The target is a DUF3813 domain-containing protein from Bacillaceae, possibly just one domain of it.

Target sequence: MGNRLFQQARNAVEQAEMQVQSATTPEQLALAQEEILKAKNNLSSAFAQSTTAEKRQLAELQNNIENLEQTLPEEMS

Starting nanobody binder, numbered sequentially along the chain: EVQLVESGGGLVQAGESLRLSCAASGSLADFNSAGWYRQPPGKQREGVAAISSWGGTNYAESVKGRFAISKANAKNTVYLQMNSLRPEDTAVYYCKVRLGKNQYWGQGTQVTVSS

In silico complex, binder last:
């Protein structure tokens, strides 16, 4: 259970990363923002059921998604 | 500061292939993601392909099935294999990497595809 939620959170962060990096239109940017929200939700669920060993890795993913979110305005034309 | 150097651009005919390389200073394994962007003449820069630190990829619809992004961490290099090139692929191609909250860009390499 906990390992599955951890992997789902990691996969969701990956999908958000890819969507942000490929986004060029306003519609694609809106989808990227939705993927970021989905990743944050998956991280919250994973944190709620995580072991102590998983919490450090989840914190790194949380930092990653927050840093990714901060890039959206800077790289858009 | 991260420096990126693109290479492999040039003049080719429609239907031909090119492989772009992006050599990074520093360890490519430390980057969250890398990608390729292009700016066609007179148009805004657009995303082409991206690859994550885990190897997941994403592509613009206009290039799916024709372009492939990859990386070789041991060589600190990101690649873009471009097959079945069309005149509308003509652009300056830039690589970009994300490290934390920062993004770094190369200076670009010209790709010109003639009919």
């Amino acid at each position: 259970m906990g390992n599955r939620l951890f992997q789902q959170a990691r996969n969701a962060v990956e999908q958000a990363e890819m969507q942000v990096q490929s986004a060029t239109t306003p519609e694609q940017l809106a989808l990227a923002q939705e993927e970021i929200l989905k990743a944050k939700n998956n991280l919250s669920s994973a944190f709620a059921q995580s072991t102590t060993a998983e919490k450090r890795q989840l914190a790194e993913l949380q930092n990653n998604i927050e840093n990714l979110e901060q890039t959206l305005p800077e790289e858009m034309s | 500061e991260v420096q990126l150097v693109e290479s492999g651009g040039g003049l080719v005919q429609a239907g031909e292939s090119l492989r772009l390389s992006c050599a990074a200073s520093g360890s490519l394994a430390d980057f969250n993601s890398a990608g390729w962007y292009r700016q066609p003449p007179g148009k805004q820069r657009e995303g082409v392909a991206a690859i994550s630190s885990w190897g997941g990829t994403n592509y613009a619809e206009s290039v799916k099935g024709r372009f492939a992004i990859s990386k070789a961490n041991a060589k600190n290099t990101v690649y873009l294999q471009m097959n079945s090139l069309r005149p509308e692929d003509t652009a300056v191609y830039y690589c970009k990497v994300r490290l934390g909250k920062n993004q770094y860009w190369g200076q670009g390499t010209q790709v010109t595809v003639s009919s």

All structures and outcomes here come from computational prediction, with nothing measured.

## Step 1: Ile51→Trp

First comes Ile51→Trp in the binder's CDR2, and relative to the starting baseline, predicted binding deteriorates. Ile51 only grazes the target's Met18, and the variant cannot be placed reliably, so contacts don't explain the loss. Ile51 stays.

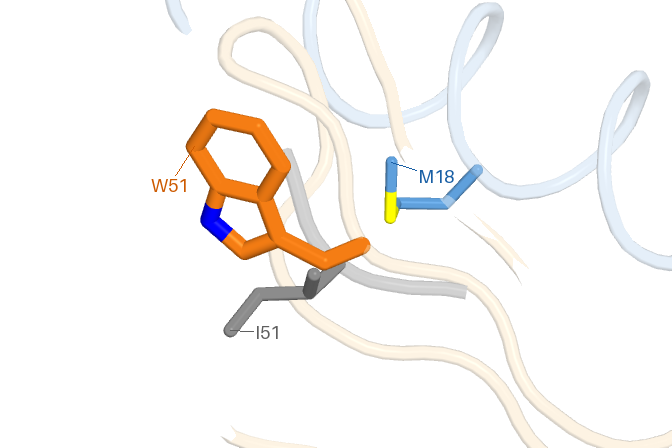
Ile51→Trp overlaid on the earlier pose near Met18, with the old side chain gray, the new one orange and target residues blue. Throughout, dashed lines are the polar contacts of just the one model drawn; a bond that most other predictions lack is treated as absent in the text.

## Step 2: Ser52→His

The binder is changed by Ser52→His in CDR2, and what follows is stronger predicted binding. Serine hydrogen-bonds to the target's Glu14 and lies against Glu14 and Met18. Histidine rests against Glu14 and Glu17 instead, and its larger polar ring plausibly suits this acidic stretch of helix.

The pose also shifts. Binder Asn32 and Tyr37 lose hydrogen bonds to target Asn64 and Gln21 but settle against Asn64 and Ser22, while binder Trp54 reaches target Val13. His52 joins the baseline.

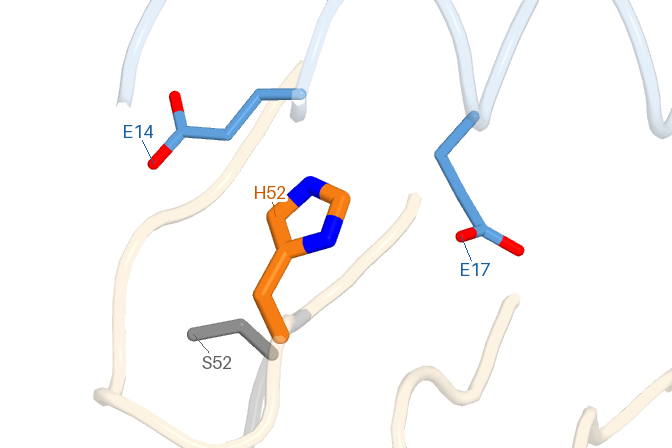
Ser52→His beside target Glu14 and Glu17, with the old binder overlaid on the new pose.

## Step 3: Asn58→Arg

Following Asn58→Arg in CDR2, the complex is predicted to be far less stable. Asparagine sits against target Glu14, so a positive charge might look attractive, but the variant has no dependable pose. Arginine may simply be too long here. The baseline keeps Asn58.

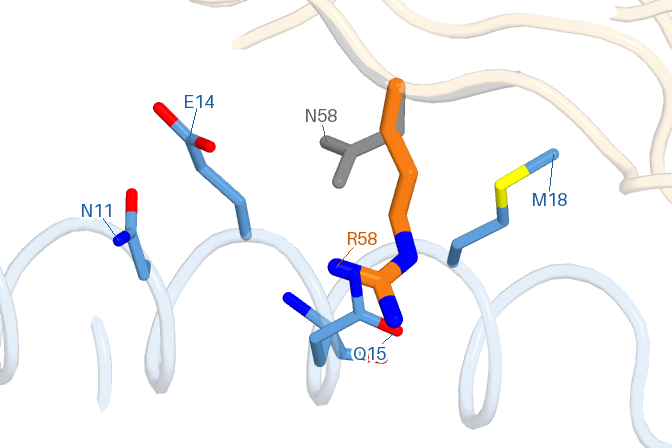
Asn58→Arg overlaid on the earlier pose near target Asn11, Glu14, Gln15 and Met18.

## Step 4: Trp54→Arg

Against the target, Trp54→Arg in CDR2 makes for a much worse predicted binder. Tryptophan covers target Arg10, Val13, Glu14 and Leu61 and hydrogen-bonds to Glu14. With arginine, no convincing arrangement emerges. Losing that broad ring may be too costly in this background, and the substitution is dropped.

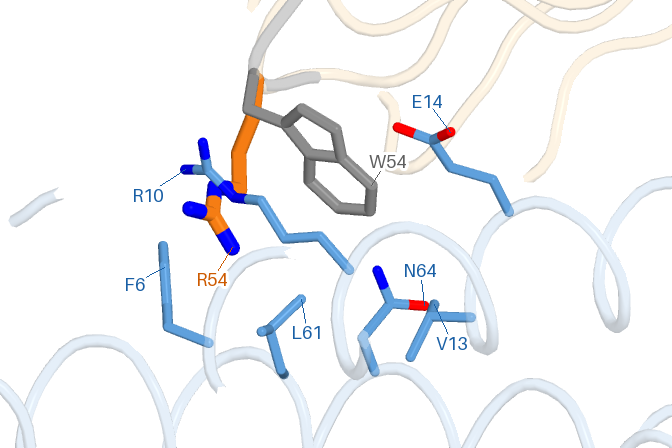
Trp54→Arg overlaid on the earlier pose near target Arg10, Val13, Glu14 and Leu61.

## Step 5: Asn32→Gln

Predicted affinity following Asn32→Gln in CDR1 decreases from the baseline. Both amides lie against target Asn64, but binder Lys96 loses its hydrogen bond to the target's Gln21 backbone, and binder Lys101 loses one to Gln70. The extra methylene may nudge CDR3 out of position. Asn32 is retained.

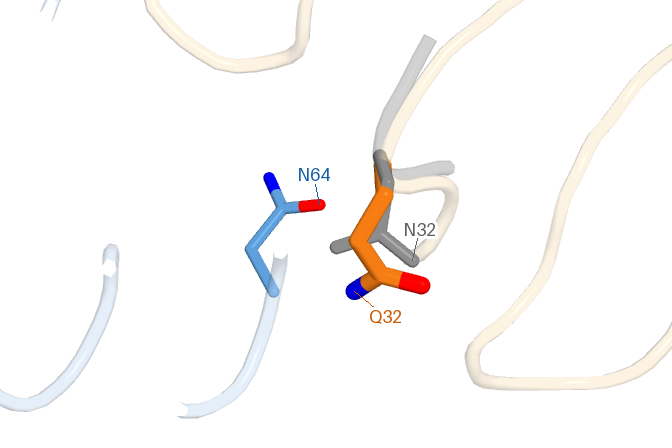
Asn32→Gln beside target Asn64.

## Step 6: Ser33→Thr, Trp54→Arg and Gln103→Leu

Next come Ser33→Thr, Trp54→Arg and Gln103→Leu together, and relative to the baseline, predicted binding improves. In CDR1, Thr33 stays against target Glu17 but moves its hydrogen bond from Glu17 to Gln21, which it also leans on. Arg54 gives up tryptophan's wider coverage and forms a salt bridge with target Glu14, despite lying against the like-charged Arg10. In CDR3, Leu103 gives up a hydrogen bond to target Gln21 and extends its contact from Thr71 to Glu74 and Glu75, presumably along their nonpolar stems.

The pose shifts, bringing binder Tyr37 to target Thr24 and the Gln21 backbone, and binder Ala50 against Gln21. Since Arg54 fares badly alone, its effect evidently depends on its companions, and no single substitution can take the credit. All three enter the baseline.

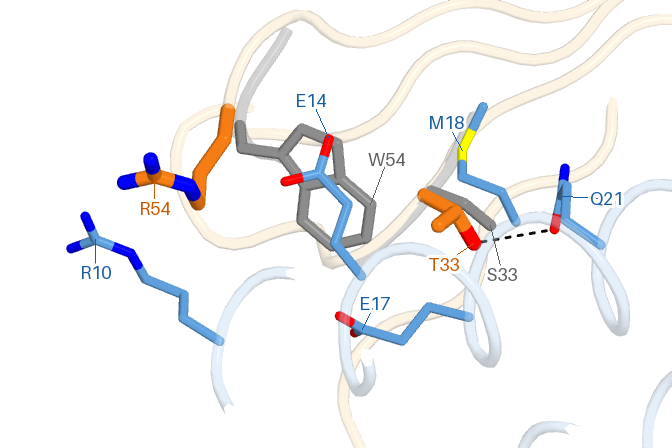
Trp54→Arg and Ser33→Thr near target Arg10, Glu14, Glu17 and Gln21, with the old binder overlaid on the new pose.

## Step 7: Arg98→Tyr

The binder is changed by Arg98→Tyr in CDR3, and the result is a severe impairment of predicted binding. Arginine forms a salt bridge with target Glu17 while lying against Leu68 and Thr71, tying together distant parts of the target chain. Tyrosine cannot supply the charge, a likely reason the variant finds no trustworthy pose. Arg98 stays.

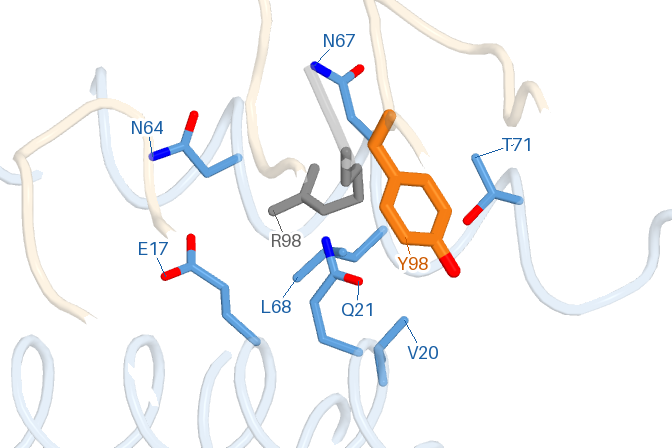
Arg98→Tyr near target Glu17, Gln21, Leu68 and Thr71.

## Step 8: Lys96→Glu

Following Lys96→Glu in CDR3, the modelled complex is much less stable. The residue's backbone still hydrogen-bonds to target Gln21, but the salt bridge to Glu75 disappears, and the two acids would be expected to repel. Binder Arg98 also loses its bridge to target Glu17. New hydrogen bonds from binder Asn32 to Glu17 and from Arg98 to target Thr71 apparently don't compensate. Lys96 is kept.

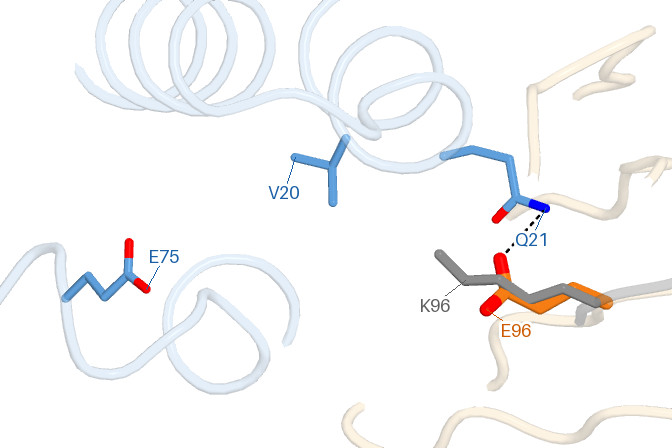
Lys96→Glu near target Val20, Gln21 and Glu75.

## Step 9: Leu103→Phe

Against the target, Leu103→Phe makes for a worse binder in the prediction. The ring keeps target Thr71 but exchanges Glu74 and Glu75 for Val20 and Gln21. That suggests shape matters here as well as hydrophobicity, with branched leucine following the helix better. The baseline holds.

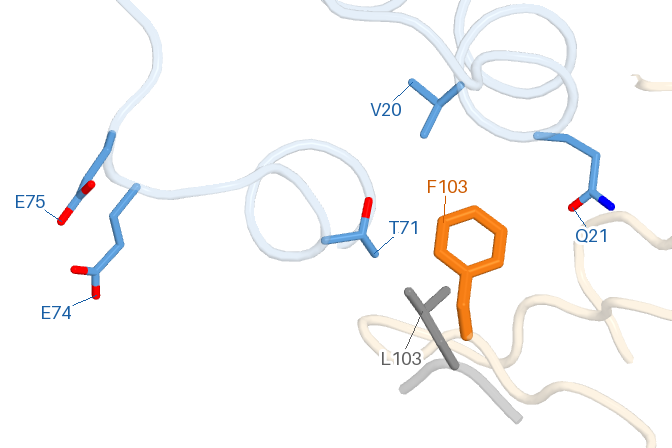
Leu103→Phe among target Val20, Gln21, Thr71, Glu74 and Glu75.

## Step 10: Arg98→Val

Computed affinity following Arg98→Val falls sharply against the baseline. Short, uncharged valine only brushes target Gln21, abandoning Glu17, Leu68 and Thr71. Binder Lys96 loses its bridge to target Glu75, and Leu103 lifts off Glu74 and Glu75, although binder Ala34 gains a backbone hydrogen bond to Gln21. Arg98 seems to support its CDR3 neighbours too, and it remains.

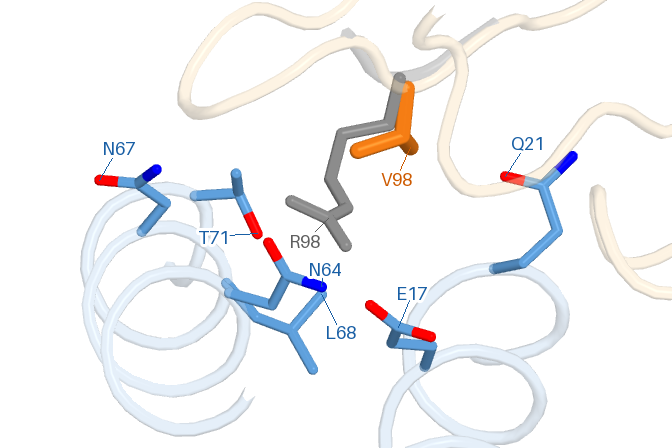
Arg98→Val near target Glu17, Gln21, Leu68 and Thr71.

## Step 11: Gly56→Ser

Next is Gly56→Ser in CDR2, and relative to the baseline, modelled binding improves. Glycine makes only glancing contact with target Glu14 and Met18, whereas serine hydrogen-bonds to Glu14. A small hydroxyl group can serve a carboxylate without needing much room, which probably accounts for the gain. Ser56 is carried forward.

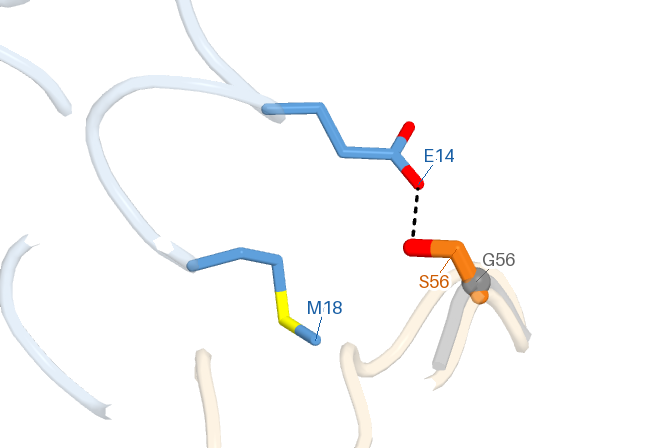
Gly56→Ser beside target Glu14 and Met18.

## Step 12: Arg98→Phe

The binder is changed by Arg98→Phe, and predicted binding suffers heavily. The ring still meets target Leu68, but the Glu17 salt bridge and the Thr71 contact go. Binder Lys101 and Leu103 also leave target Gln70 and Glu74, while binder Ala50 and Lys96 gain contacts at Met18 and Gln21. Together with tyrosine and valine, this suggests that nonpolar surface cannot replace arginine's charge and reach. Arg98 stays.

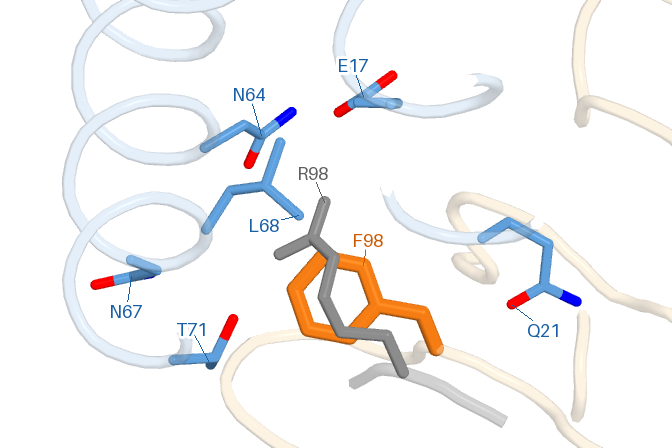
Arg98→Phe near target Glu17, Leu68 and Thr71.

## Step 13: Lys96→Asp, Arg98→Lys and Leu103→Arg

Following Lys96→Asp, Arg98→Lys and Leu103→Arg, the predicted complex is far less stable. These CDR3 positions supply the bridges to target Glu75 and Glu17 and the cover over Thr71, Glu74 and Glu75, and the variant has no reliable pose. An acid at 96 is suspect given step 8, but the effects cannot be separated. None is kept.

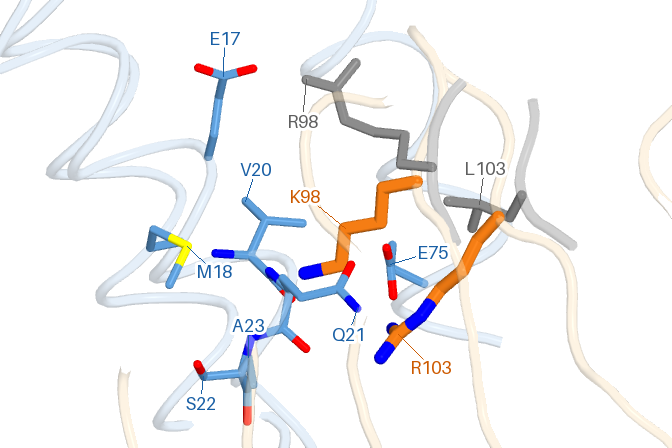
Arg98→Lys and Leu103→Arg overlaid on the earlier pose near target Glu17, Gln21 and Glu75.

## Step 14: Thr33→Gln, Gly35→Arg and Ser56→Thr

Against the target, Thr33→Gln, Gly35→Arg and Ser56→Thr make for a far weaker predicted binder. In the baseline, Thr33 hydrogen-bonds to target Gln21, Gly35 skims that same residue, and Ser56 bonds to Glu14. All three replacements are larger, so crowding is plausible, but there is no credible pose to check. The baseline is unchanged.

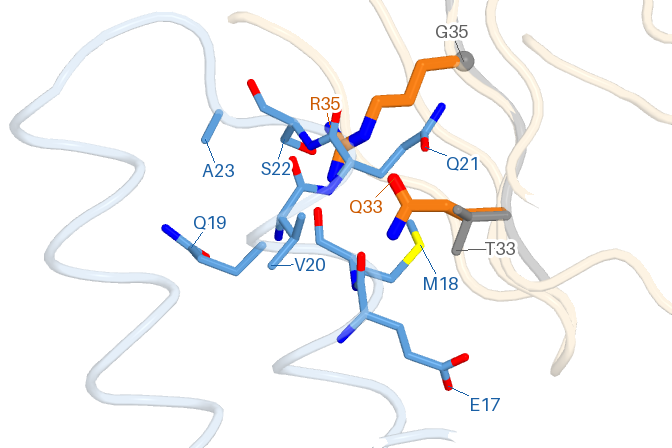
Thr33→Gln and Gly35→Arg overlaid on the earlier pose near target Glu17, Met18 and Gln21.

## Step 15: Asn32→Val, Asn58→Ser and Leu103→Pro

Expected affinity following Asn32→Val, Asn58→Ser and Leu103→Pro drops far below the baseline. Asn32 only lightly contacts target Glu17 and Asn64, as does Asn58 with Met18 and Ser22. Proline could disturb CDR3 and sacrifice leucine's helix contacts, though the uncertain pose leaves the cause open. All three are discarded.

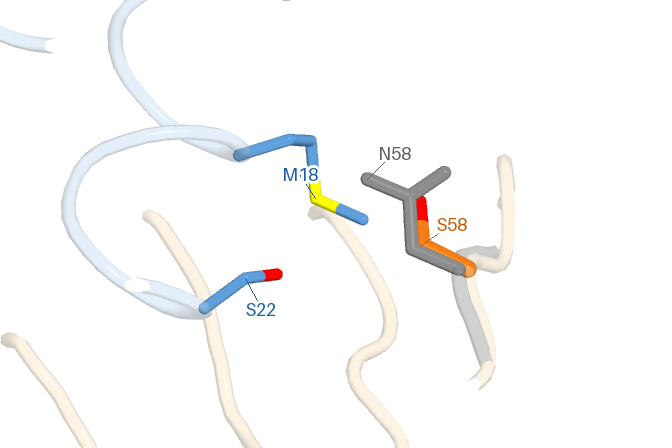
Asn58→Ser overlaid on the earlier pose near target Met18 and Ser22.

## Step 16: Gly35→Ala, Asn58→Asp and Leu103→Lys

Next come Gly35→Ala, Asn58→Asp and Leu103→Lys, and relative to the baseline, predicted binding deteriorates badly. Alanine adds bulk near target Gln21, aspartate brings negative charge toward an acidic surface, and lysine replaces leucine's nonpolar contact with Thr71, Glu74 and Glu75. Any of these could contribute, and the variant cannot be positioned with confidence. The baseline stands.

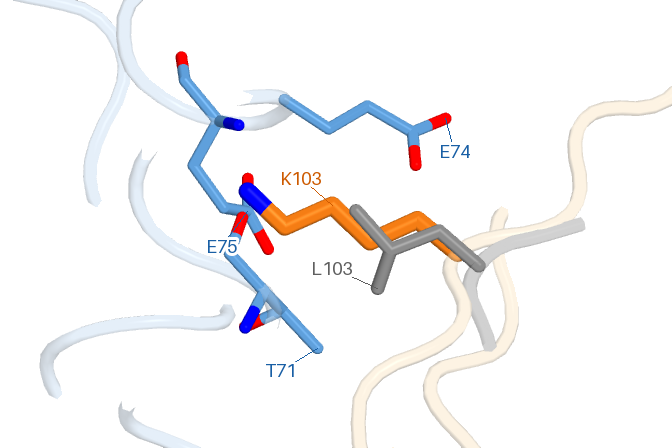
Leu103→Lys overlaid on the earlier pose near target Thr71, Glu74 and Glu75.

## Step 17: Leu103→Tyr

The binder is changed by Leu103→Tyr, and what follows is weaker computed binding. Like phenylalanine, tyrosine keeps target Thr71 but loses Glu74 and Glu75. Binder Lys96 also loses its Glu75 bridge, and Arg98 comes off Thr71. An aromatic ring again seems a poorer fit, so Leu103 stays.

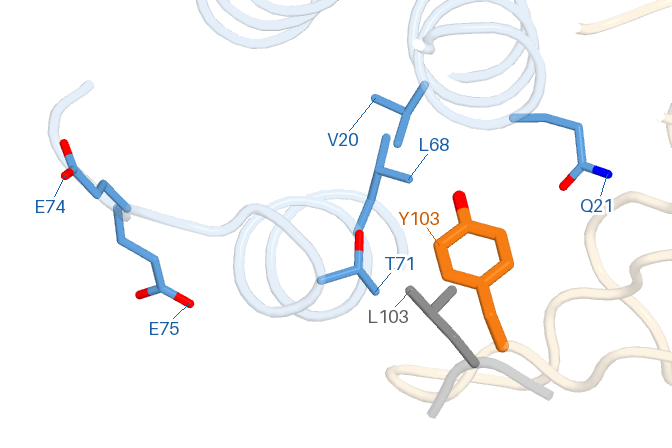
Leu103→Tyr near target Thr71, Glu74 and Glu75.

## What this target wants

The best design is the baseline from step 11, carrying Ser33→Thr, Ser52→His, Trp54→Arg, Gly56→Ser and Gln103→Leu. It is predicted to bind far better than the start, with a confidently modelled interface.

Final sequence: EVQLVESGGGLVQAGESLRLSCAASGSLADFNTAGWYRQPPGKQREGVAAIHSRGSTNYAESVKGRFAISKANAKNTVYLQMNSLRPEDTAVYYCKVRLGKNLYWGQGTQVTVSS

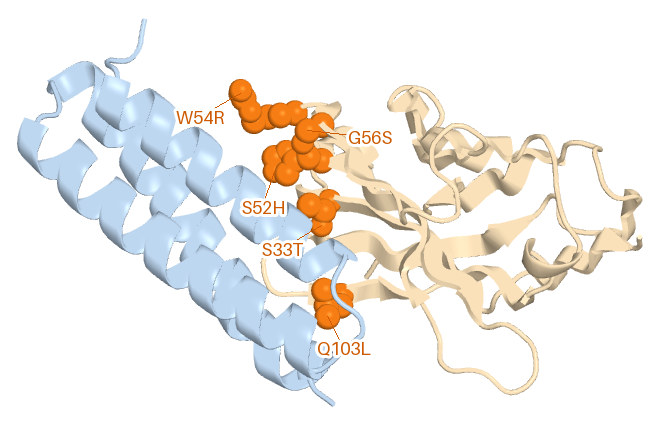
The final complex, with the target pale blue, the binder pale orange and side chains that differ from the start as orange spheres.

The predictions favor a binder that meets the target's helical glutamates with positive charges and hydrogen-bond donors. In CDR3, that means arginine at 98, reaching target Glu17 while resting on Leu68 and Thr71, and lysine at 96, paired with Glu75. Leucine suits 103, covering target Thr71, Glu74 and Glu75, with binder Lys101 alongside on Asn67 and Gln70.

In CDR2, the predictions favor histidine at 52 against target Glu14, Glu17 and Met18, and a small donor, serine, at 56 for Glu14. Arg54 also pairs with Glu14, but is supported only in company with Thr33 and Leu103. Target Gln21 is the other hub, held by binder Thr33, Tyr37, Ala50 and the backbones of Ala34 and Lys96.

The predictions argue against uncharged replacements at binder position 98, an acid at 96, aromatic rings at 103, and the larger Gln32, Trp51 and Arg58. Substitutions tried only in losing combinations, including those at Gly35, remain individually unresolved.